Researcher: The target is the tRNA threonylcarbamoyladenosine biosynthesis protein TsaE, from an unclassified Armatimonadota bacterium.

Target sequence: MFLPDEAATLAAGAWLAAVLLPGDVVELHGPLGAGKTTLVRGILRARGWAGAVRSPSFNLLSVYDFELPVAHLDLYRLESPEGIGLEDLLHTHIILIEWPKGLDELVDEESRWRVEIVPVEPEGRELIVTPPQGRTIPALT

Starting binder: QKKLNPEQLEKAILKVLKILQRLLKFINMEVVGPREIEHTDDGEAIARQVLEDEDGDKWELEVRGEFNEDGERIKLRIRFSKQ

Backbone model:
């Protein structure tokens, strides 16, 4: 059902789900297979999503219409996020972006999370989480 | 504008560690042994906890926090690695 080396990634996702705000953009960095989509799954499950979660790489975008909606984007195949309607989602959605690029002119640093996920030897994961500029994380108060 | 002090940094990372431990227990990871706390010469705070999976394998959860260059944000490193 679930692999132990993904456990902390799923737990980190659930933790992030509790501290993310409308309009937050989460950049998901890391090599292929590092756990970016696993982190998204943790976030979405914590918000009540029971369905499958896959990277939207061929569809570019998946939208989850919760009371606080979430958008999941994969920019791997694009040169920029222009033309996919990202601007329509800013300020109202939590936006989770795999393979982030071209965001500096679109996303304010006060809403921008950076998460890097890397595998560790012999088995495990390391996540590096940088919160938005000026953000006090509620779990830390 | 001034930053969190070392005691506040320790409290912050311990809160994150405890939340992660709690969530990991819901997915069958059990806490074993004592929690360890460390402060580095570089001003980081580190909390560590060993957990055990269903197969009896041991894993270490490490939460490390440091102030960003702006002195206002806490950058977190969460490491979960098989022993």
């Amino acid at each position: 059902m679930f692999l132990p080396d993904e456990a902390a990634t799923l737990a980190a996702g659930a933790w992030l789900a509790a501290v993310l705000l409308p309009g937050d953009v989460v950049e998901l960095h890391g090599p292929l297979g590092a756990g970016k989509t696993t982190l998204v799954r943790g976030i979405l499950r914590a918000r009540g999503w029971a369905g499958a979660v896959r990277s939207p790489s061929f569809n570019l975008l998946s939208v989850y219409d919760f009371e606080l909606p979430v958008a999941h984007l994969d920019l791997y195949r694009l040169e920029s996020p222009e033309g996919i309607g990202l601007e329509d989602l800013l300020h109202t959605h939590i936006i989770l972006i795999e393979w982030p690029k071209g965001l500096d002119e679109l996303v304010d640093e006060e809403s921008r999370w950076r998460v890097e996920i890397v595998p560790v030897e012999p088995e495990g994961r390391e996540l590096i989480v940088t919160p938005p500029q000026g953000r006090t994380i509620p779990a830390l108060t | 504008q001034k930053k969190l002090n070392p005691e506040q940094l320790e409290k912050a990372i311990l809160k994150v560690l405890k939340i992660l431990q709690r969530l990991l227990k819901f997915i069958n990871m059990e806490v074993v042994g004592p929690r360890e706390i460390e402060h580095t010469d570089d001003g980081e705070a580190i909390a560590r906890q060993v957990l055990e999976d269903e197969d009896g394998d041991k894993w270490e959860l490490e939460v490390r926090g440091e102030f960003n260059e702006d002195g206002e944000r806490i950058k977190l490193r969460i490491r979960f690695s098989k022993q």

Modeller: Every structure and binding effect discussed here is computed, not measured.

Researcher: Do the binder mutations A to V at position 12 and R to W at 79 gain affinity?

Modeller: No, predicted affinity falls sharply. Originally, helix residue A12 touches target L140, and strand residue R79 lies against target V120 and E126. The variant has no reliable docking arrangement, so its contacts can't show which larger side chain is responsible.

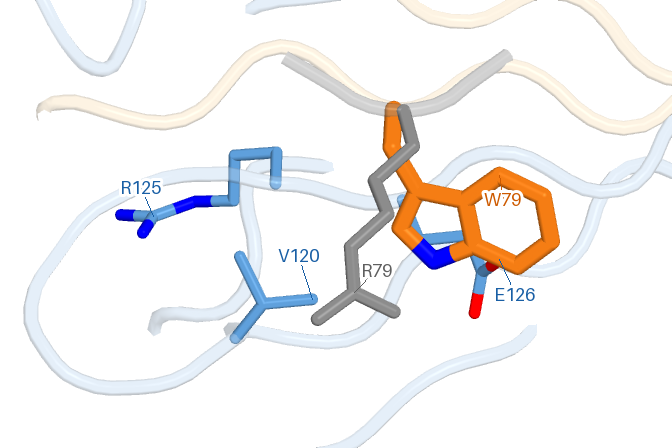
R to W at 79, overlaid on the earlier pose near target V120, R125 and E126, with the old side chain gray, the new orange and the target blue. Dashes in these pictures mark polar contacts in a single prediction; the discussion ignores those that don't recur across predictions.

Researcher: Tell me whether K to N at 15 with E to D at 72 affects binding.

Modeller: It seems to: predicted binding improves, making this the baseline. N15 keeps target A139 but gives up lysine's contacts with L140 and T141. The previously unengaged loop position 72 now hydrogen-bonds to target Q133, and binder R73 gains a salt bridge to target E109. Either mutation could be responsible.

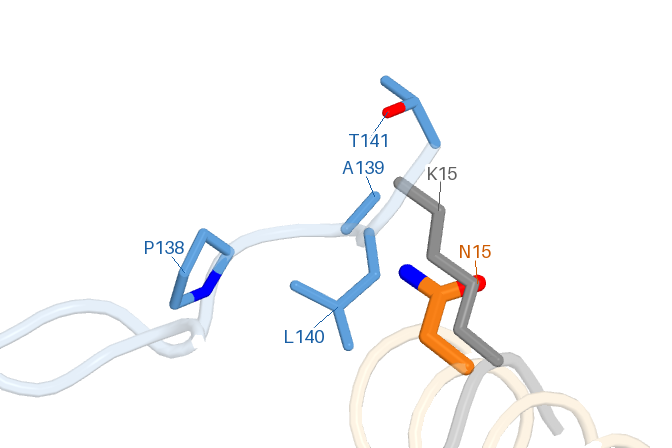
K to N at 15, with target P138, A139, L140 and T141.

Researcher: Does I to F at 27 with S to A at 81 help or hurt?

Modeller: It helps in the model, and both carry forward. On the binder's helix, F27 retains target F2 and A7 and adds L10 and A11, while strand position 81 only grazes the target either way. The ring plausibly covers that hydrophobic patch better, though its effect isn't isolated.

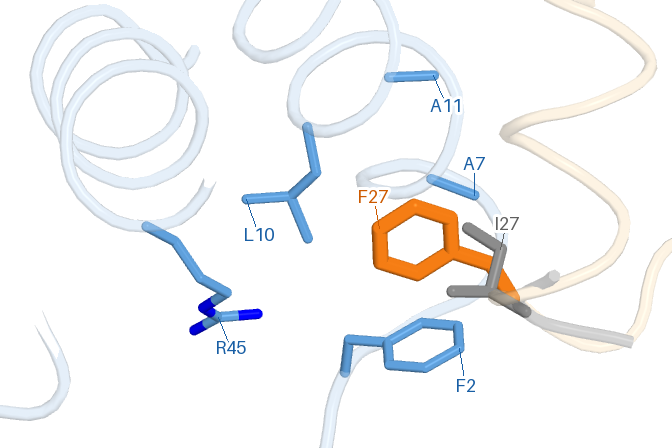
I to F at 27, with target F2, A7, L10 and A11.

Researcher: Is the variant with K to R at 75 and R to L at 77 better than the baseline?

Modeller: No, it's predicted to be poorer. Strand position 75 still touches target I128, but L77 loses both that contact and arginine's salt bridge to target E126. Putting a hydrocarbon beside that acid may be the cost.

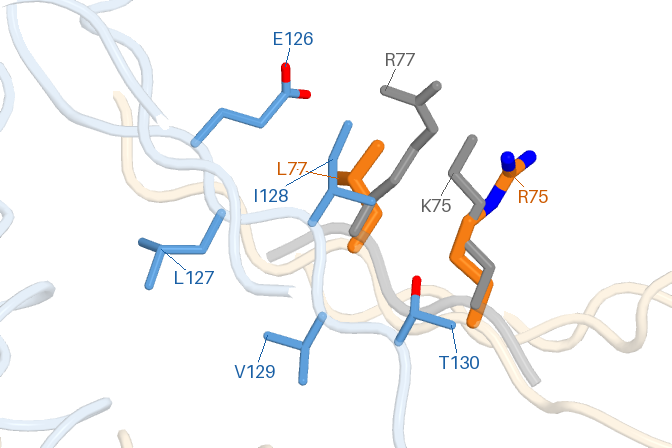
K to R at 75 and R to L at 77, with target E126 and I128.

Researcher: Sort I to F at 74: stronger, weaker or no change?

Modeller: No predicted change, so the baseline stays. The strand's new ring keeps target P131 and adds T136 and I137, but binder D72 loses its hydrogen bond to target Q133. These may cancel.

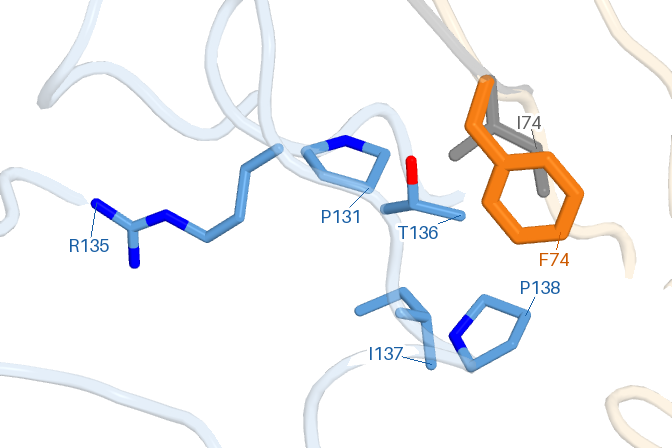
I to F at 74, with target P131, T136 and I137.

Researcher: Is binding lower or higher after L to E at 23 and A to Y at 81?

Modeller: Essentially the same in the prediction, so neither is kept. On the helix, E23 retains target A11 and A14 but loses W15, while Y81 gains target V120. The contacts don't explain why an acid is tolerated on this nonpolar surface.

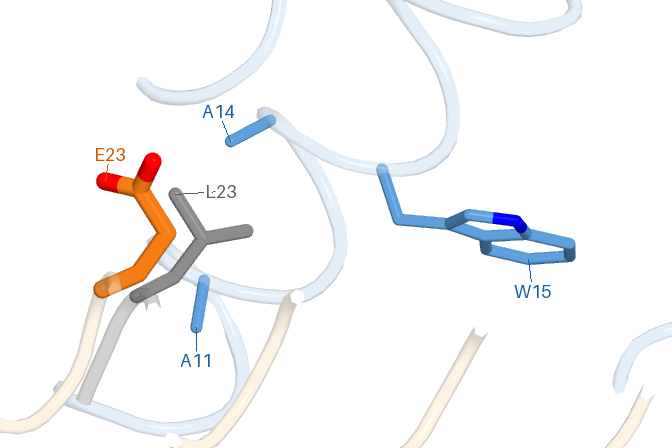
L to E at 23, with target A11, A14 and W15.

Researcher: Is L to F at 4 a gain-of-affinity mutation?

Modeller: Yes, predicted affinity improves, giving a new baseline. Leucine in this loop has no lasting contact, whereas F4 rests on target G134 and R135. Binder A12 also gains target I137, and binder N15 touches target P138 and hydrogen-bonds to the I137 backbone. The broad ring may steady the target's tail against the helix.

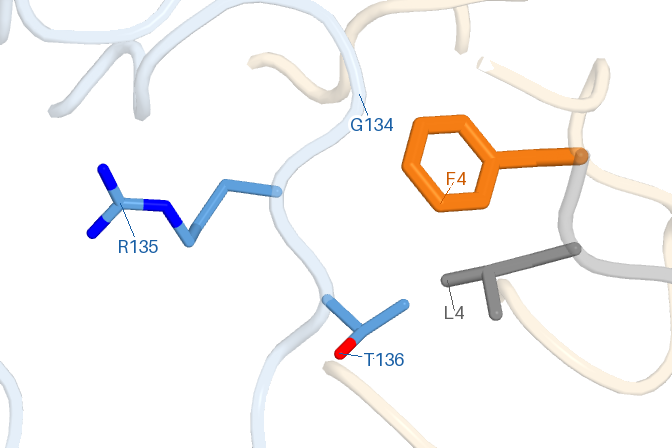
L to F at 4, with target G134, R135 and T136.

Researcher: Does Q to E at 8 with K to Q at 75 affect binding?

Modeller: It doesn't appear to in the model, and the baseline stands. Helix position 8 stays off the interface, and Q75 touches target I128 as lysine does, suggesting that this contact needs no charge.

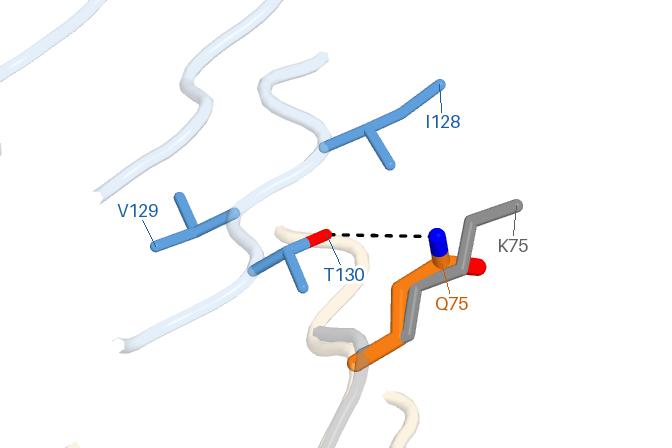
K to Q at 75, with target I128, V129 and T130.

Researcher: Does L to D at 76 with A to L at 81 help or hurt?

Modeller: It hurts predicted binding badly. D76 keeps target W15 and the backbone hydrogen bond to V129, but loses leucine's packing against V129. L81 reaches target P122, while binder F4 and A12 lose the tail. Burying a charge among hydrophobic residues is the likelier culprit.

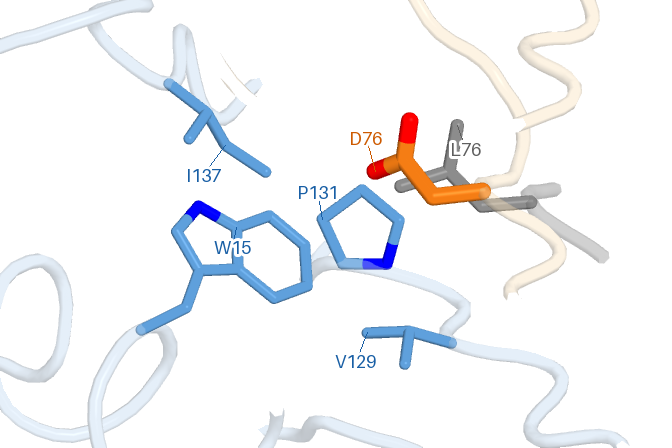
L to D at 76, with target W15, V129, P131 and I137.

Researcher: Does K to H at 2 with I to M at 74 make a better binder?

Modeller: No, it's computed to be on par, so neither is kept. Loop position 2 stays unengaged, and M74, like isoleucine, only skims target V129 to P131, now brushing I137 too.

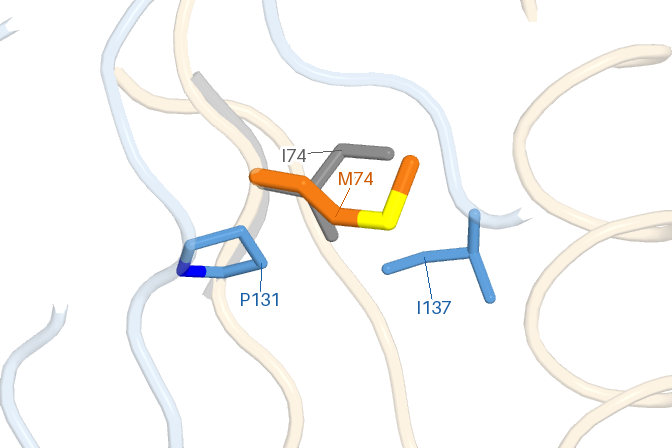
I to M at 74, with target P131 and I137.

Researcher: Where does K to H at 2 with D to S at 41 belong: stronger, weaker or unchanged?

Modeller: Unchanged, by prediction, and the baseline holds. Neither loop position engages the target beforehand, and afterwards H2 merely brushes target G134.

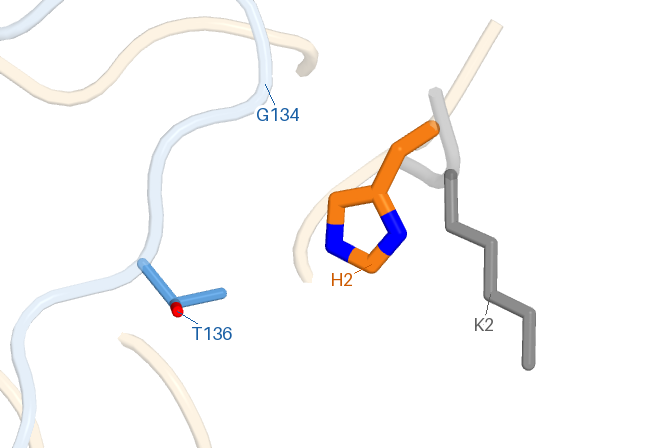
K to H at 2, with target G134 and T136.

Researcher: Is binding lower or higher after L to P at 24 and R to K at 79?

Modeller: Predicted binding is much lower. P24 loses leucine's contacts with target A7 and A11, while K79 keeps target E126 and adds V120. Proline lacks a backbone NH and probably distorts the helix, though lysine can't be cleared.

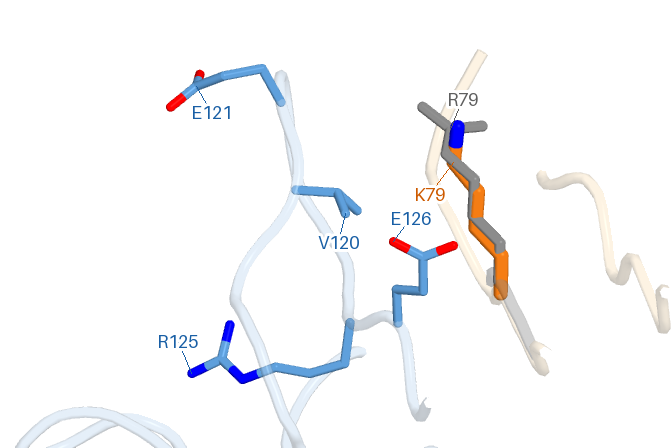
R to K at 79, with target V120 and E126.

Researcher: Does K to H at 2 with I to V at 19 gain affinity?

Modeller: No, modelled affinity is about the same, so the baseline stays. H2 makes no lasting contact, and on the helix the smaller V19 still reaches target W15 and L140.

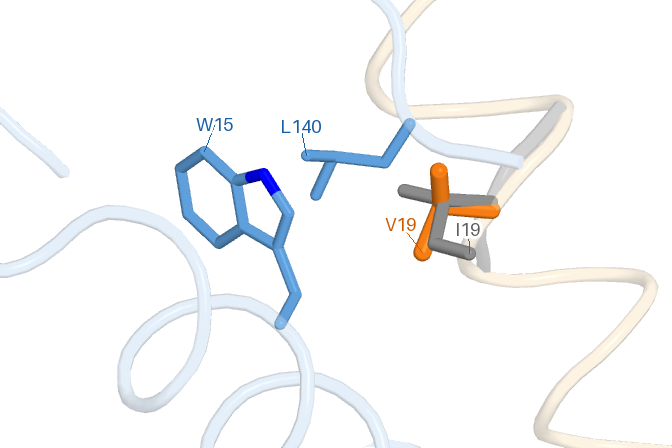
I to V at 19, with target W15 and L140.

Researcher: Tell me whether V to I at 16 affects binding.

Modeller: It seems to: predicted binding weakens. Both side chains touch target W15, but binder F4 loses target G134, and binder N15 loses target I137 and P138. The extra carbon on the helix may nudge the tail away.

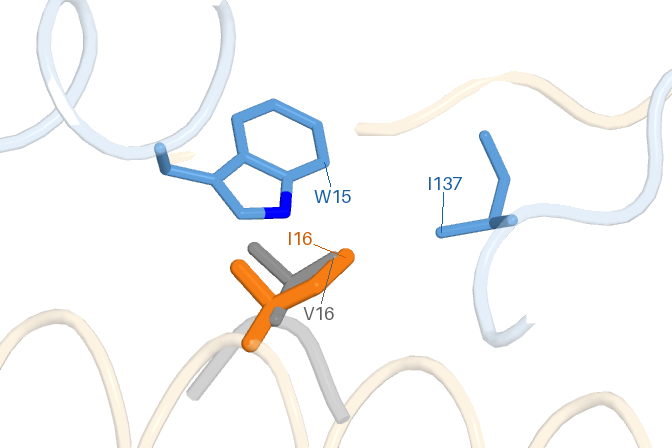
V to I at 16, with target W15 and I137.

Researcher: Does N to R at 15 with R to E at 79 help or hurt?

Modeller: It hurts greatly in the prediction, leaving no trustworthy complex to inspect. Baseline N15 holds target I137 to A139, and R79 touches target E126. A long arginine might disturb the tail, or E79 might repel that acid.

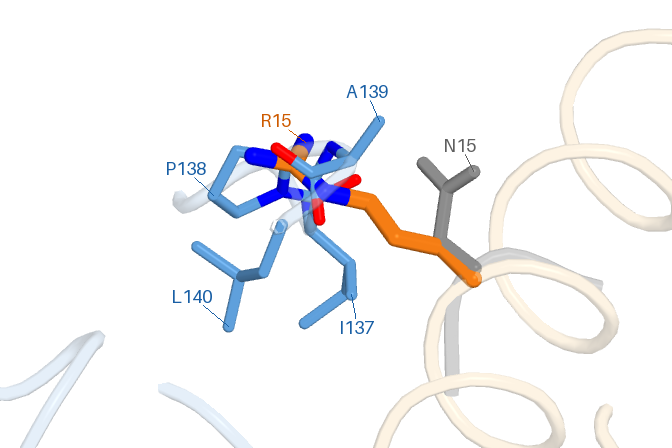
N to R at 15, overlaid on the earlier pose near target I137, P138, A139 and L140.

Researcher: Is the variant with L to F at 76 better than the baseline?

Modeller: No, it's predicted to be poorer. F76 keeps target W15 and the backbone bond to V129, but trades packing on V129 for I137. As with aspartate, binder F4 and A12 lose the tail, suggesting that this site needs leucine's shape as well as its hydrophobicity.

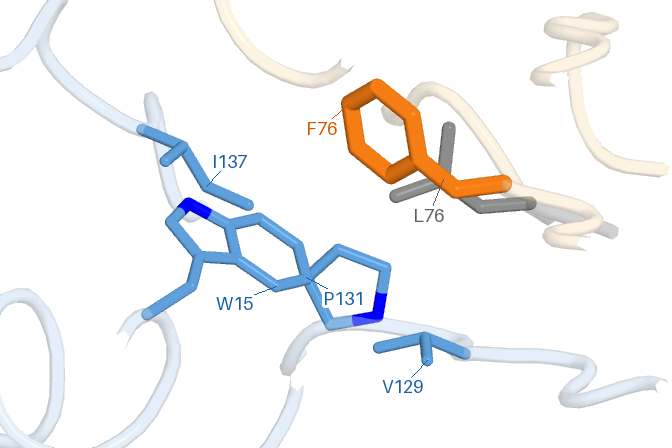
L to F at 76, with target W15, V129, P131 and I137.

Researcher: Which design is best overall?

Modeller: The baseline carrying F4, N15, F27, D72 and A81, which is predicted to bind far better than the start.

Final binder: QKKFNPEQLEKAILNVLKILQRLLKFFNMEVVGPREIEHTDDGEAIARQVLEDEDGDKWELEVRGEFNEDGDRIKLRIRFAKQ

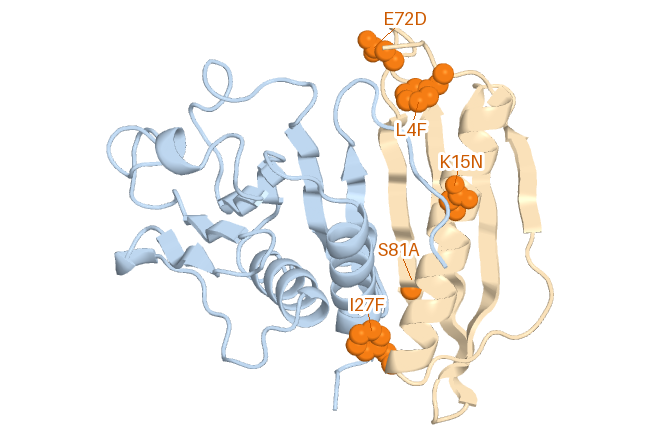
The final complex, with the target pale blue, the binder pale orange and changed side chains as orange spheres.

Researcher: What does this target want from a binder?

Modeller: The predictions favor a hydrophobic helix face, with binder V16, I19, L20, L23, L24 and F27 covering the target's surface from F2 to W15. Alongside it, binder L76, I78, F80 and K82 pair backbones with target V129, L127, R125 and E123, and binder R77 and R79 supply positive charge near target E126. The target's tail is held by the binder's aromatic F4 and short polar N15 and D72, with binder R73 bridging to target E109.

Binder positions 2, 8, 41 and 74 look tolerant. The predictions disfavor extra bulk at 16 or 76 and, less certainly because those mutations come in pairs, charge at 76, proline at 24 and replacing either R77 or R79.